Client: How does my starting minibinder sit on its target, a bacterial DUF86 domain-containing protein?

Target: MKHPERVEDYLEHMVEAIDRAVSYLGPLNDVGALYQNPQVQDAVVRNIEVIGEAANHIQRMDPTFLEQHPELPWVELRGMRNKITHEYFDVDWQIVWGTVRTDLPILREQIRTLLIEQRHTHDQP

Starting design: PSPEVVADASAEFLKRVLERDPGDRDIREMAERLERSLGNPPALQVPTGFPYFIFSDDPLFQEALAEAERRHQ

Computed backbone of the complex, before any changes:
Amino acid sequence: MKHPERVEDYLEHMVEAIDRAVSYLGPLNDVGALYQNPQVQDAVVRNIEVIGEAANHIQRMDPTFLEQHPELPWVELRGMRNKITHEYFDVDWQIVWGTVRTDLPILREQIRTLLIEQRHTHDQP
Amino acid sequence: PSPEVVADASAEFLKRVLERDPGDRDIREMAERLERSLGNPPALQVPTGFPYFIFSDDPLFQEALAEAERRHQ
């Protein structure tokens, strides 16, 4: 295989990280439970970092792809990762809760649509 | 704050940043993406919490948020 690190691979990494972050919050009844669970906090933060780093990789390897898909929040994903990476002890878990439960599922569906389009382009030379 | 208030505040904040630096590509892309979401609300919502995630502790964003809260009362 001549392309082991393709845009599709990083898009799939983003979907997997979204799915993990969502699944970690799934058992929790409210944000109060998240405040009381440092292990889930760390796991969710790690997956948000994975999402942002995948977006950075796509930007570095194929900037034209980002320009062709402005419906995806590329800048915001990088910004989220940068915010968490340079955190000064004040991660707002209310914002994280809402992001993971509401915003990331929307992003997931947008990425799945792109992956379907990539397969069609690949299958129709 | 409600998603509508957050979106309103985010849009106003990004517009003000662009007025000070019209060449800021990242802010322009965020602003355009948010504006597209507001123009197509039900089926094509862009995640609206990301600018809040990034900028919630910015004093200018907090000013825009307070203004948006007043507009939505």

Consultant: Every structure and outcome here is computed from models of the interface, not measured. On the binder's second helix, Asp26 and Met30 rest on target Val75, while Arg33 pairs with target Glu76. On its third helix, Phe50 and Phe53 cover a largely nonpolar surface around target Met80 and Thr99. Just beyond, binder Asp57 forms a salt bridge with target Lys83.

Client: What happens if binder Phe50 goes to Leu?

Consultant: Phe50 lies against target Pro73, Glu76, Leu77, Met80, Thr99, Asp103 and Leu104. The substitution is predicted to strengthen binding greatly, and this mutant becomes the working design. Leucine keeps Pro73, Glu76, Met80 and Asp103, while binder Phe53 and Ile54 gain backbone hydrogen bonds to target Lys83. The smaller side chain probably lets the helix settle more comfortably.

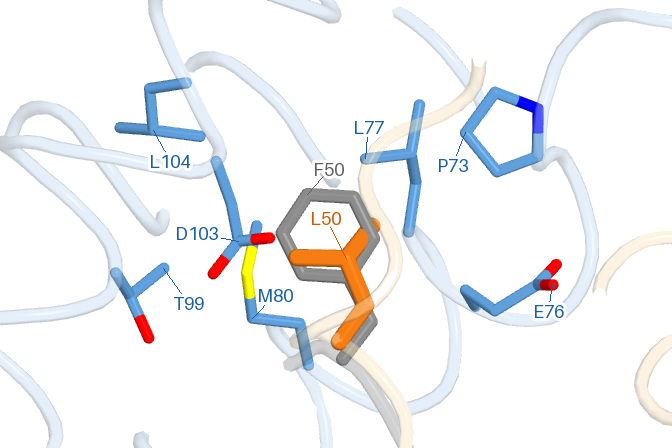
Phe50 to Leu, with the old side chain gray, the new one orange, and target residues including Pro73, Met80 and Asp103 blue. The close-ups each come from a single predicted structure, whose polar contacts are dashed; some don't hold up in repeat predictions, and the text doesn't count them.

Client: And Glu32 to Ala, on the binder's second helix?

Consultant: Glu32 has no lasting contact with the target. The mutant comes out about level in the prediction and is not kept. Alanine makes no steady contact either, suggesting that this charge matters little to the interface.

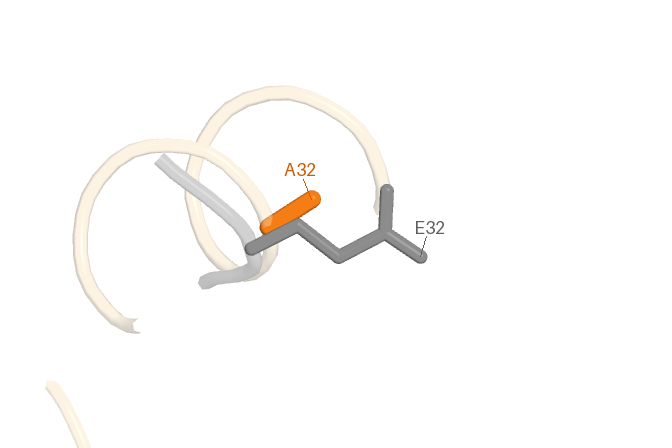
Glu32 to Ala, with no target residue near enough to show.

Client: What about binder Val17 to Ala?

Consultant: Val17, in the first helix, does not engage the target. Predicted binding is essentially unchanged, so valine stays. Alanine is also clear of the interface, which likely explains the indifference.

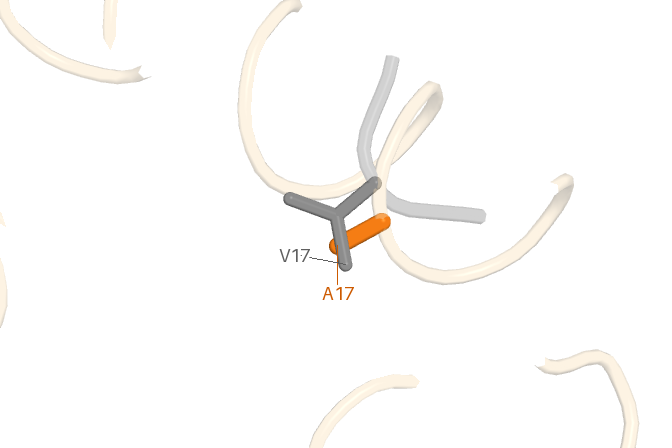
Val17 to Ala, with no target residue in range.

Client: How does binder Asp57 to Tyr fare?

Consultant: This loop aspartate pairs with target Lys83, though it also sits near the like charge of target Glu87. Tyrosine is disfavored by the calculation and is dropped. It leans on target Lys83 and Asp90 and hydrogen bonds to the backbone of Asp90, Val91 and Asp92. However, the salt bridge goes, as do the backbone bonds from binder Phe53 and Ile54 to Lys83 and binder Leu44's contact with target Glu71. Those losses seem to outweigh the gains.

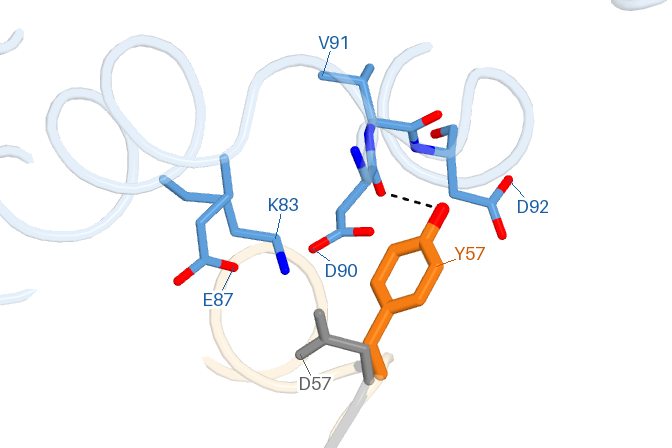
Asp57 to Tyr, beside target Lys83, Glu87, Asp90, Val91 and Asp92.

Client: Suppose binder Arg33 goes to Ile?

Consultant: Arg33 hydrogen bonds to the backbone of target Pro70 and Leu72, lies along Leu72 and Pro73, and forms a salt bridge with Glu76. The mutant comes out far behind in the prediction, so arginine remains. No reliable bound arrangement emerges, leaving no new contacts to describe. Presumably a short, branched hydrocarbon cannot replace arginine's reach and hydrogen bonding.

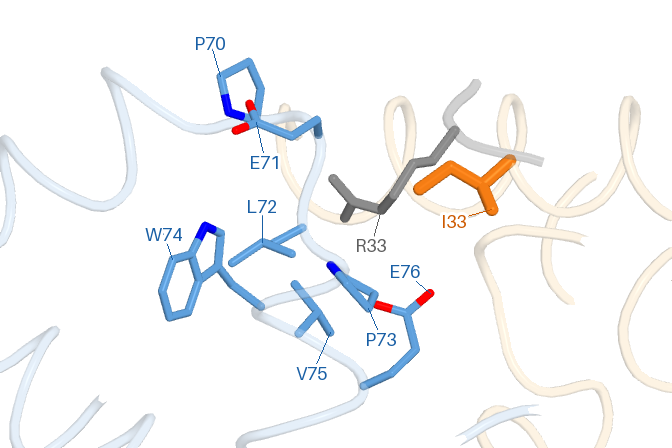
Arg33 to Ile, with the target stretch from Pro70 to Glu76.

Client: What does binder Phe53 to Tyr do?

Consultant: Phe53 nestles among target Ile48, Met80, Lys83, Ile84, Ile95, Val96 and Thr99. Tyrosine is predicted to weaken binding and is not adopted. It keeps the backbone bond to Lys83 and most of the packing, but loses Ile48. Its hydroxyl is probably unwelcome in such greasy surroundings, since burying a polar group without a partner costs energy.

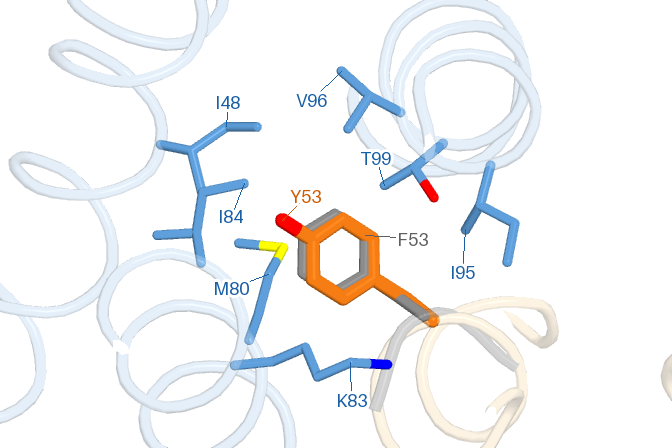
Phe53 to Tyr, among target residues including Ile48, Met80, Ile84 and Val96.

Client: And binder Met30 to Tyr?

Consultant: Met30 rests against target Val75 and Glu76. The calculation strongly disfavors the substitution, and methionine stays. The mutant cannot be placed on the target with confidence, so any explanation is tentative, but a broad, rigid ring may not fit where a flexible chain does.

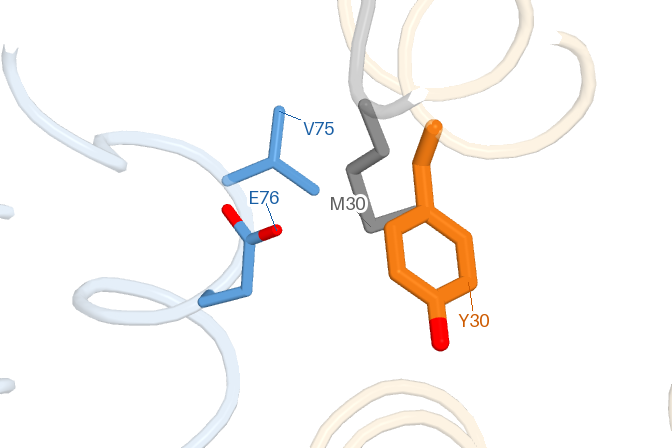
Met30 to Tyr, next to target Val75 and Glu76.

Client: What comes of binder Glu29 to Asp?

Consultant: In the working design, Glu29 touches target Val75 from the second helix. The calculation has no real preference, so glutamate is retained. Aspartate still meets Val75 and sits near the negative charge of target Glu76, apparently at little cost.

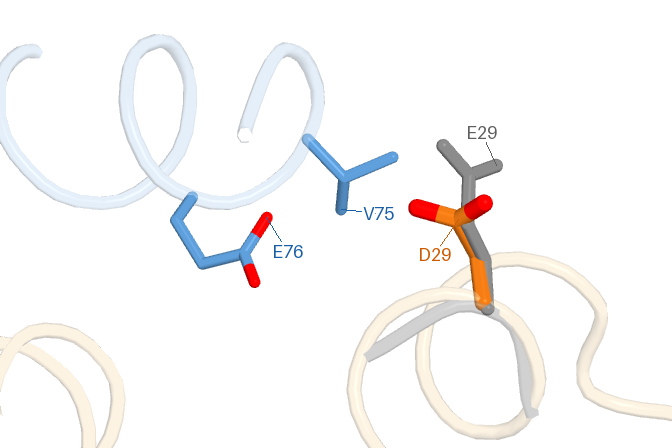
Glu29 to Asp, alongside target Val75 and Glu76.

Client: How about binder Ser56 to Gly?

Consultant: This loop serine only grazes target Lys83 and Ile95. The prediction is roughly a tie, and the working design stands. Glycine still brushes Ile95, while binder Phe53 loses its backbone bond to target Lys83, which suggests that this particular bond is dispensable.

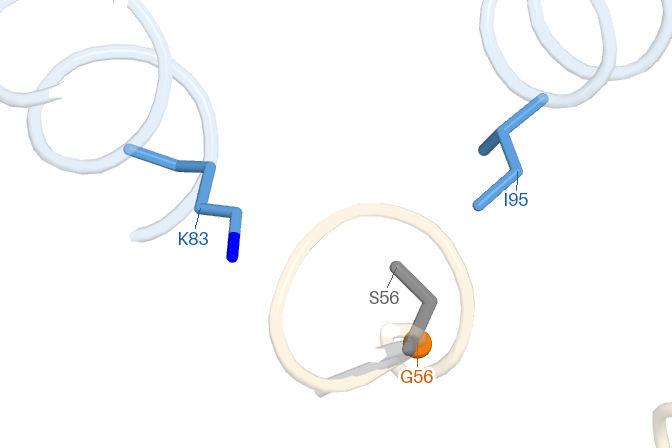
Ser56 to Gly, near target Lys83 and Ile95.

Client: What about binder Pro51 to Val?

Consultant: Pro51 sits in the third helix without a persistent target contact. The substitution is predicted to strengthen binding and joins the working design. Valine has no steady contact either, but other residues shift. Binder Arg33 now packs against target Glu76, binder Arg36 bonds to the backbone of target Pro70, and binder Leu44 trades target Glu71 for Ile106. Binder Gln45 loses a backbone bond to target Gln110, and binder Pro47 leaves target Asp103. The benefit looks indirect: removing proline's backbone constraint may let the helix seat differently.

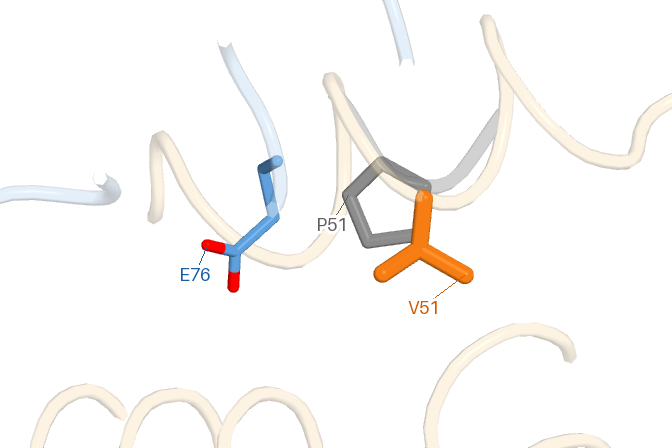
Pro51 to Val, shown with target Glu76.

Client: And binder Thr48 to Ala?

Consultant: Thr48, in the same helix, has a backbone bond to target Asp103 in the starting design but no stable contact in the working design. Alanine comes out ahead in the prediction and is carried forward. It makes no lasting contact itself, yet binder Gln45 gains hydrogen bonds to target Asp103 and the Thr102 backbone, and packs against Ile106. Meanwhile binder Leu44 releases target Ile106, and binder Val46 releases target Asp103. Alanine suits helices better than threonine does, which may help position its neighbors.

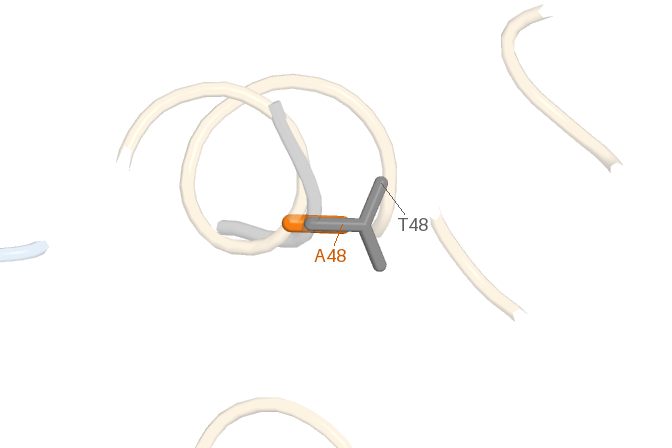
Thr48 to Ala, with no target residue close enough to appear.

Client: What happens with binder Arg33 to His?

Consultant: Arg33 still bonds to the target backbone at Pro70 and Leu72, packs along Leu72, Pro73 and Glu76, and keeps its salt bridge. Histidine comes out about even in the prediction, so arginine stays. It hydrogen bonds to target Glu76 and the Glu71 backbone and touches Pro73. Hydrogen bonding can apparently stand in for the salt bridge.

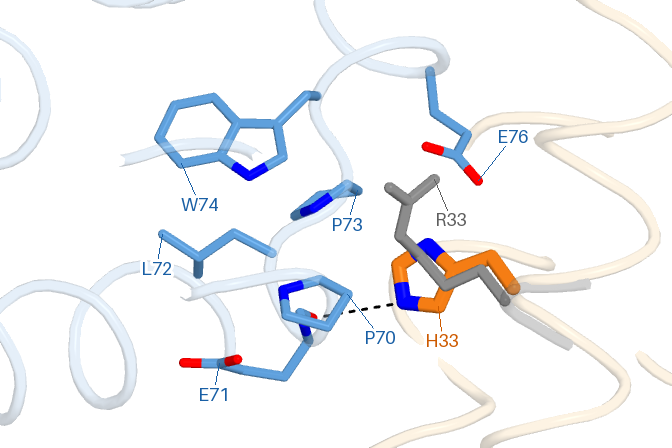
Arg33 to His, with target residues including Glu71, Pro73 and Glu76.

Client: And binder Arg33 to Phe?

Consultant: The arginine has those same links to the target loop and Glu76. Phenylalanine is predicted to weaken binding and is set aside. Its ring lies against target Glu71, Leu72 and Pro73 but forms no hydrogen bonds. The contrast with histidine suggests that packing alone is insufficient here.

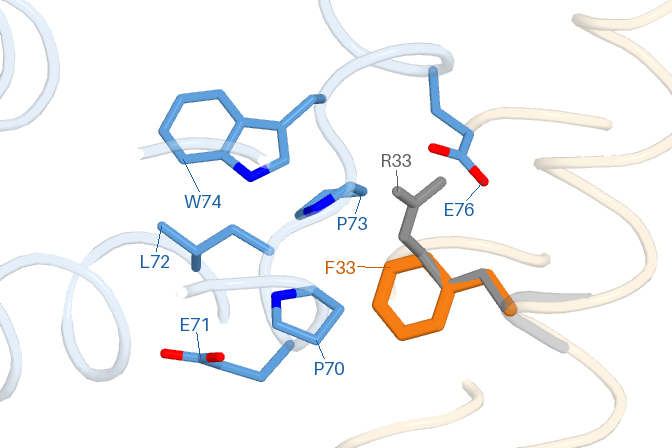
Arg33 to Phe, with target residues including Glu71, Leu72 and Pro73.

Client: How does binder Tyr52 to Arg compare?

Consultant: Tyr52 leans on target Ile95 from the third helix. Predicted binding hardly moves, and tyrosine is kept. Arginine reaches Ile95 too, its hydrocarbon stem plausibly doing the ring's job.

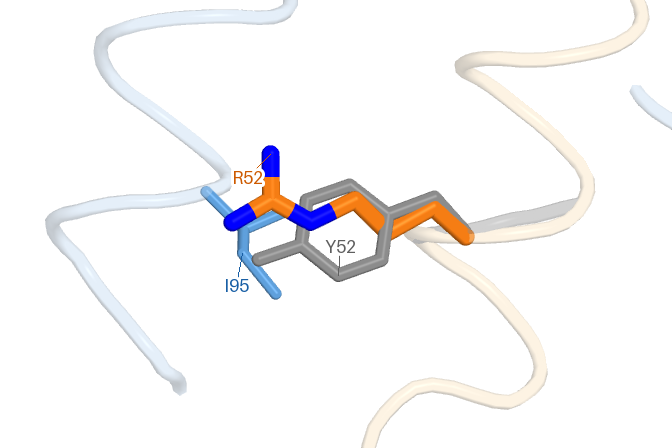
Tyr52 to Arg, beside target Ile95.

Client: What does binder Glu29 to Lys do?

Consultant: Glu29 rests on target Val75. Reversing the charge is about neutral in the calculation, leaving the working design as it is. Lysine keeps that contact, as aspartate does, so charge seems unimportant here.

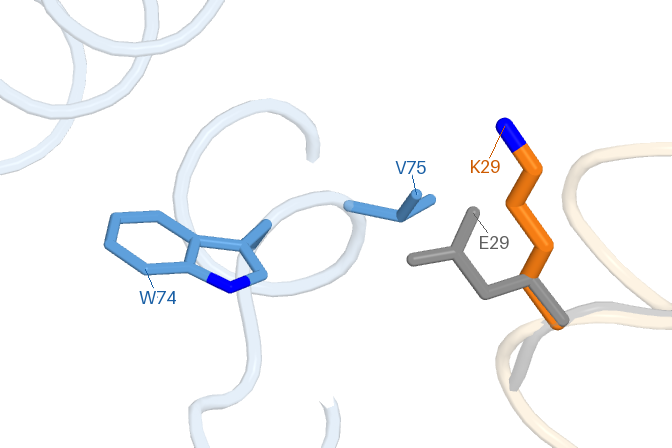
Glu29 to Lys, near target Trp74 and Val75.

Client: What about binder Arg33 to Ile, now with Val51 and Ala48 in place?

Consultant: Arg33 holds the target backbone at Pro70 and Leu72 and pairs with Glu76. Isoleucine is again predicted to weaken binding sharply and is rejected. The models give no trustworthy placement, so those substitutions apparently cannot make up for losing the polar contacts.

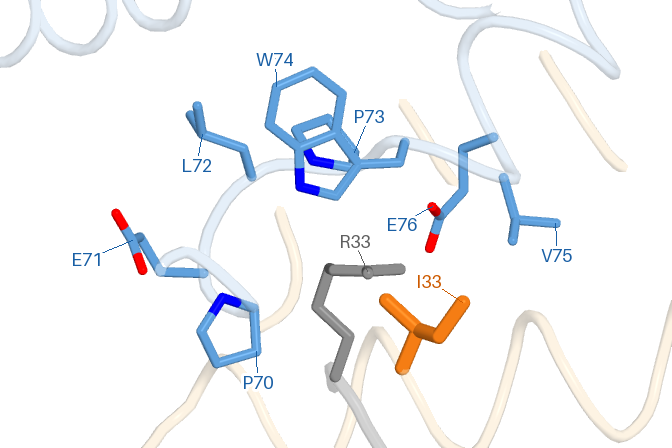
Arg33 to Ile, overlaid on the earlier design's pose, with target Pro70 through Glu76.

Client: Which design is best overall?

Consultant: The one combining Phe50 to Leu, Pro51 to Val and Thr48 to Ala. It comes out far ahead of the start in the prediction, with a confidently modelled interface.

Final design: PSPEVVADASAEFLKRVLERDPGDRDIREMAERLERSLGNPPALQVPAGLVYFIFSDDPLFQEALAEAERRHQ

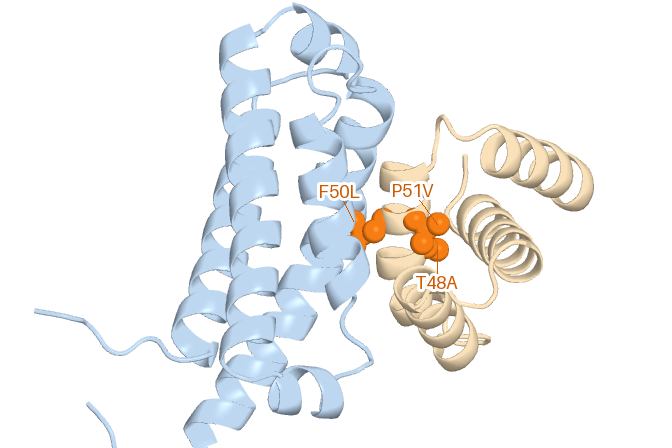
The final complex, with the target pale blue, the binder pale orange, and side chains that differ from the start as orange spheres.

Client: So what does this target want from a binder?

Consultant: The predictions favor well-fitted nonpolar side chains around target Met80: leucine over phenylalanine at binder position 50, and phenylalanine over tyrosine at 53. At binder position 33 they favor a side chain that hydrogen bonds to both target Glu76 and the nearby loop backbone, meaning arginine or histidine rather than phenylalanine or, especially, isoleucine. They also favor keeping binder Met30 against target Val75 and binder Asp57 paired with target Lys83, avoiding tyrosine at both.

In the binder's third helix, Ala48 and Val51 are preferred despite lacking steady target contacts, probably because they help arrange the residues that have them. Binder positions 17, 29, 32, 52 and 56 tolerate the substitutions tried, with little change in predicted binding.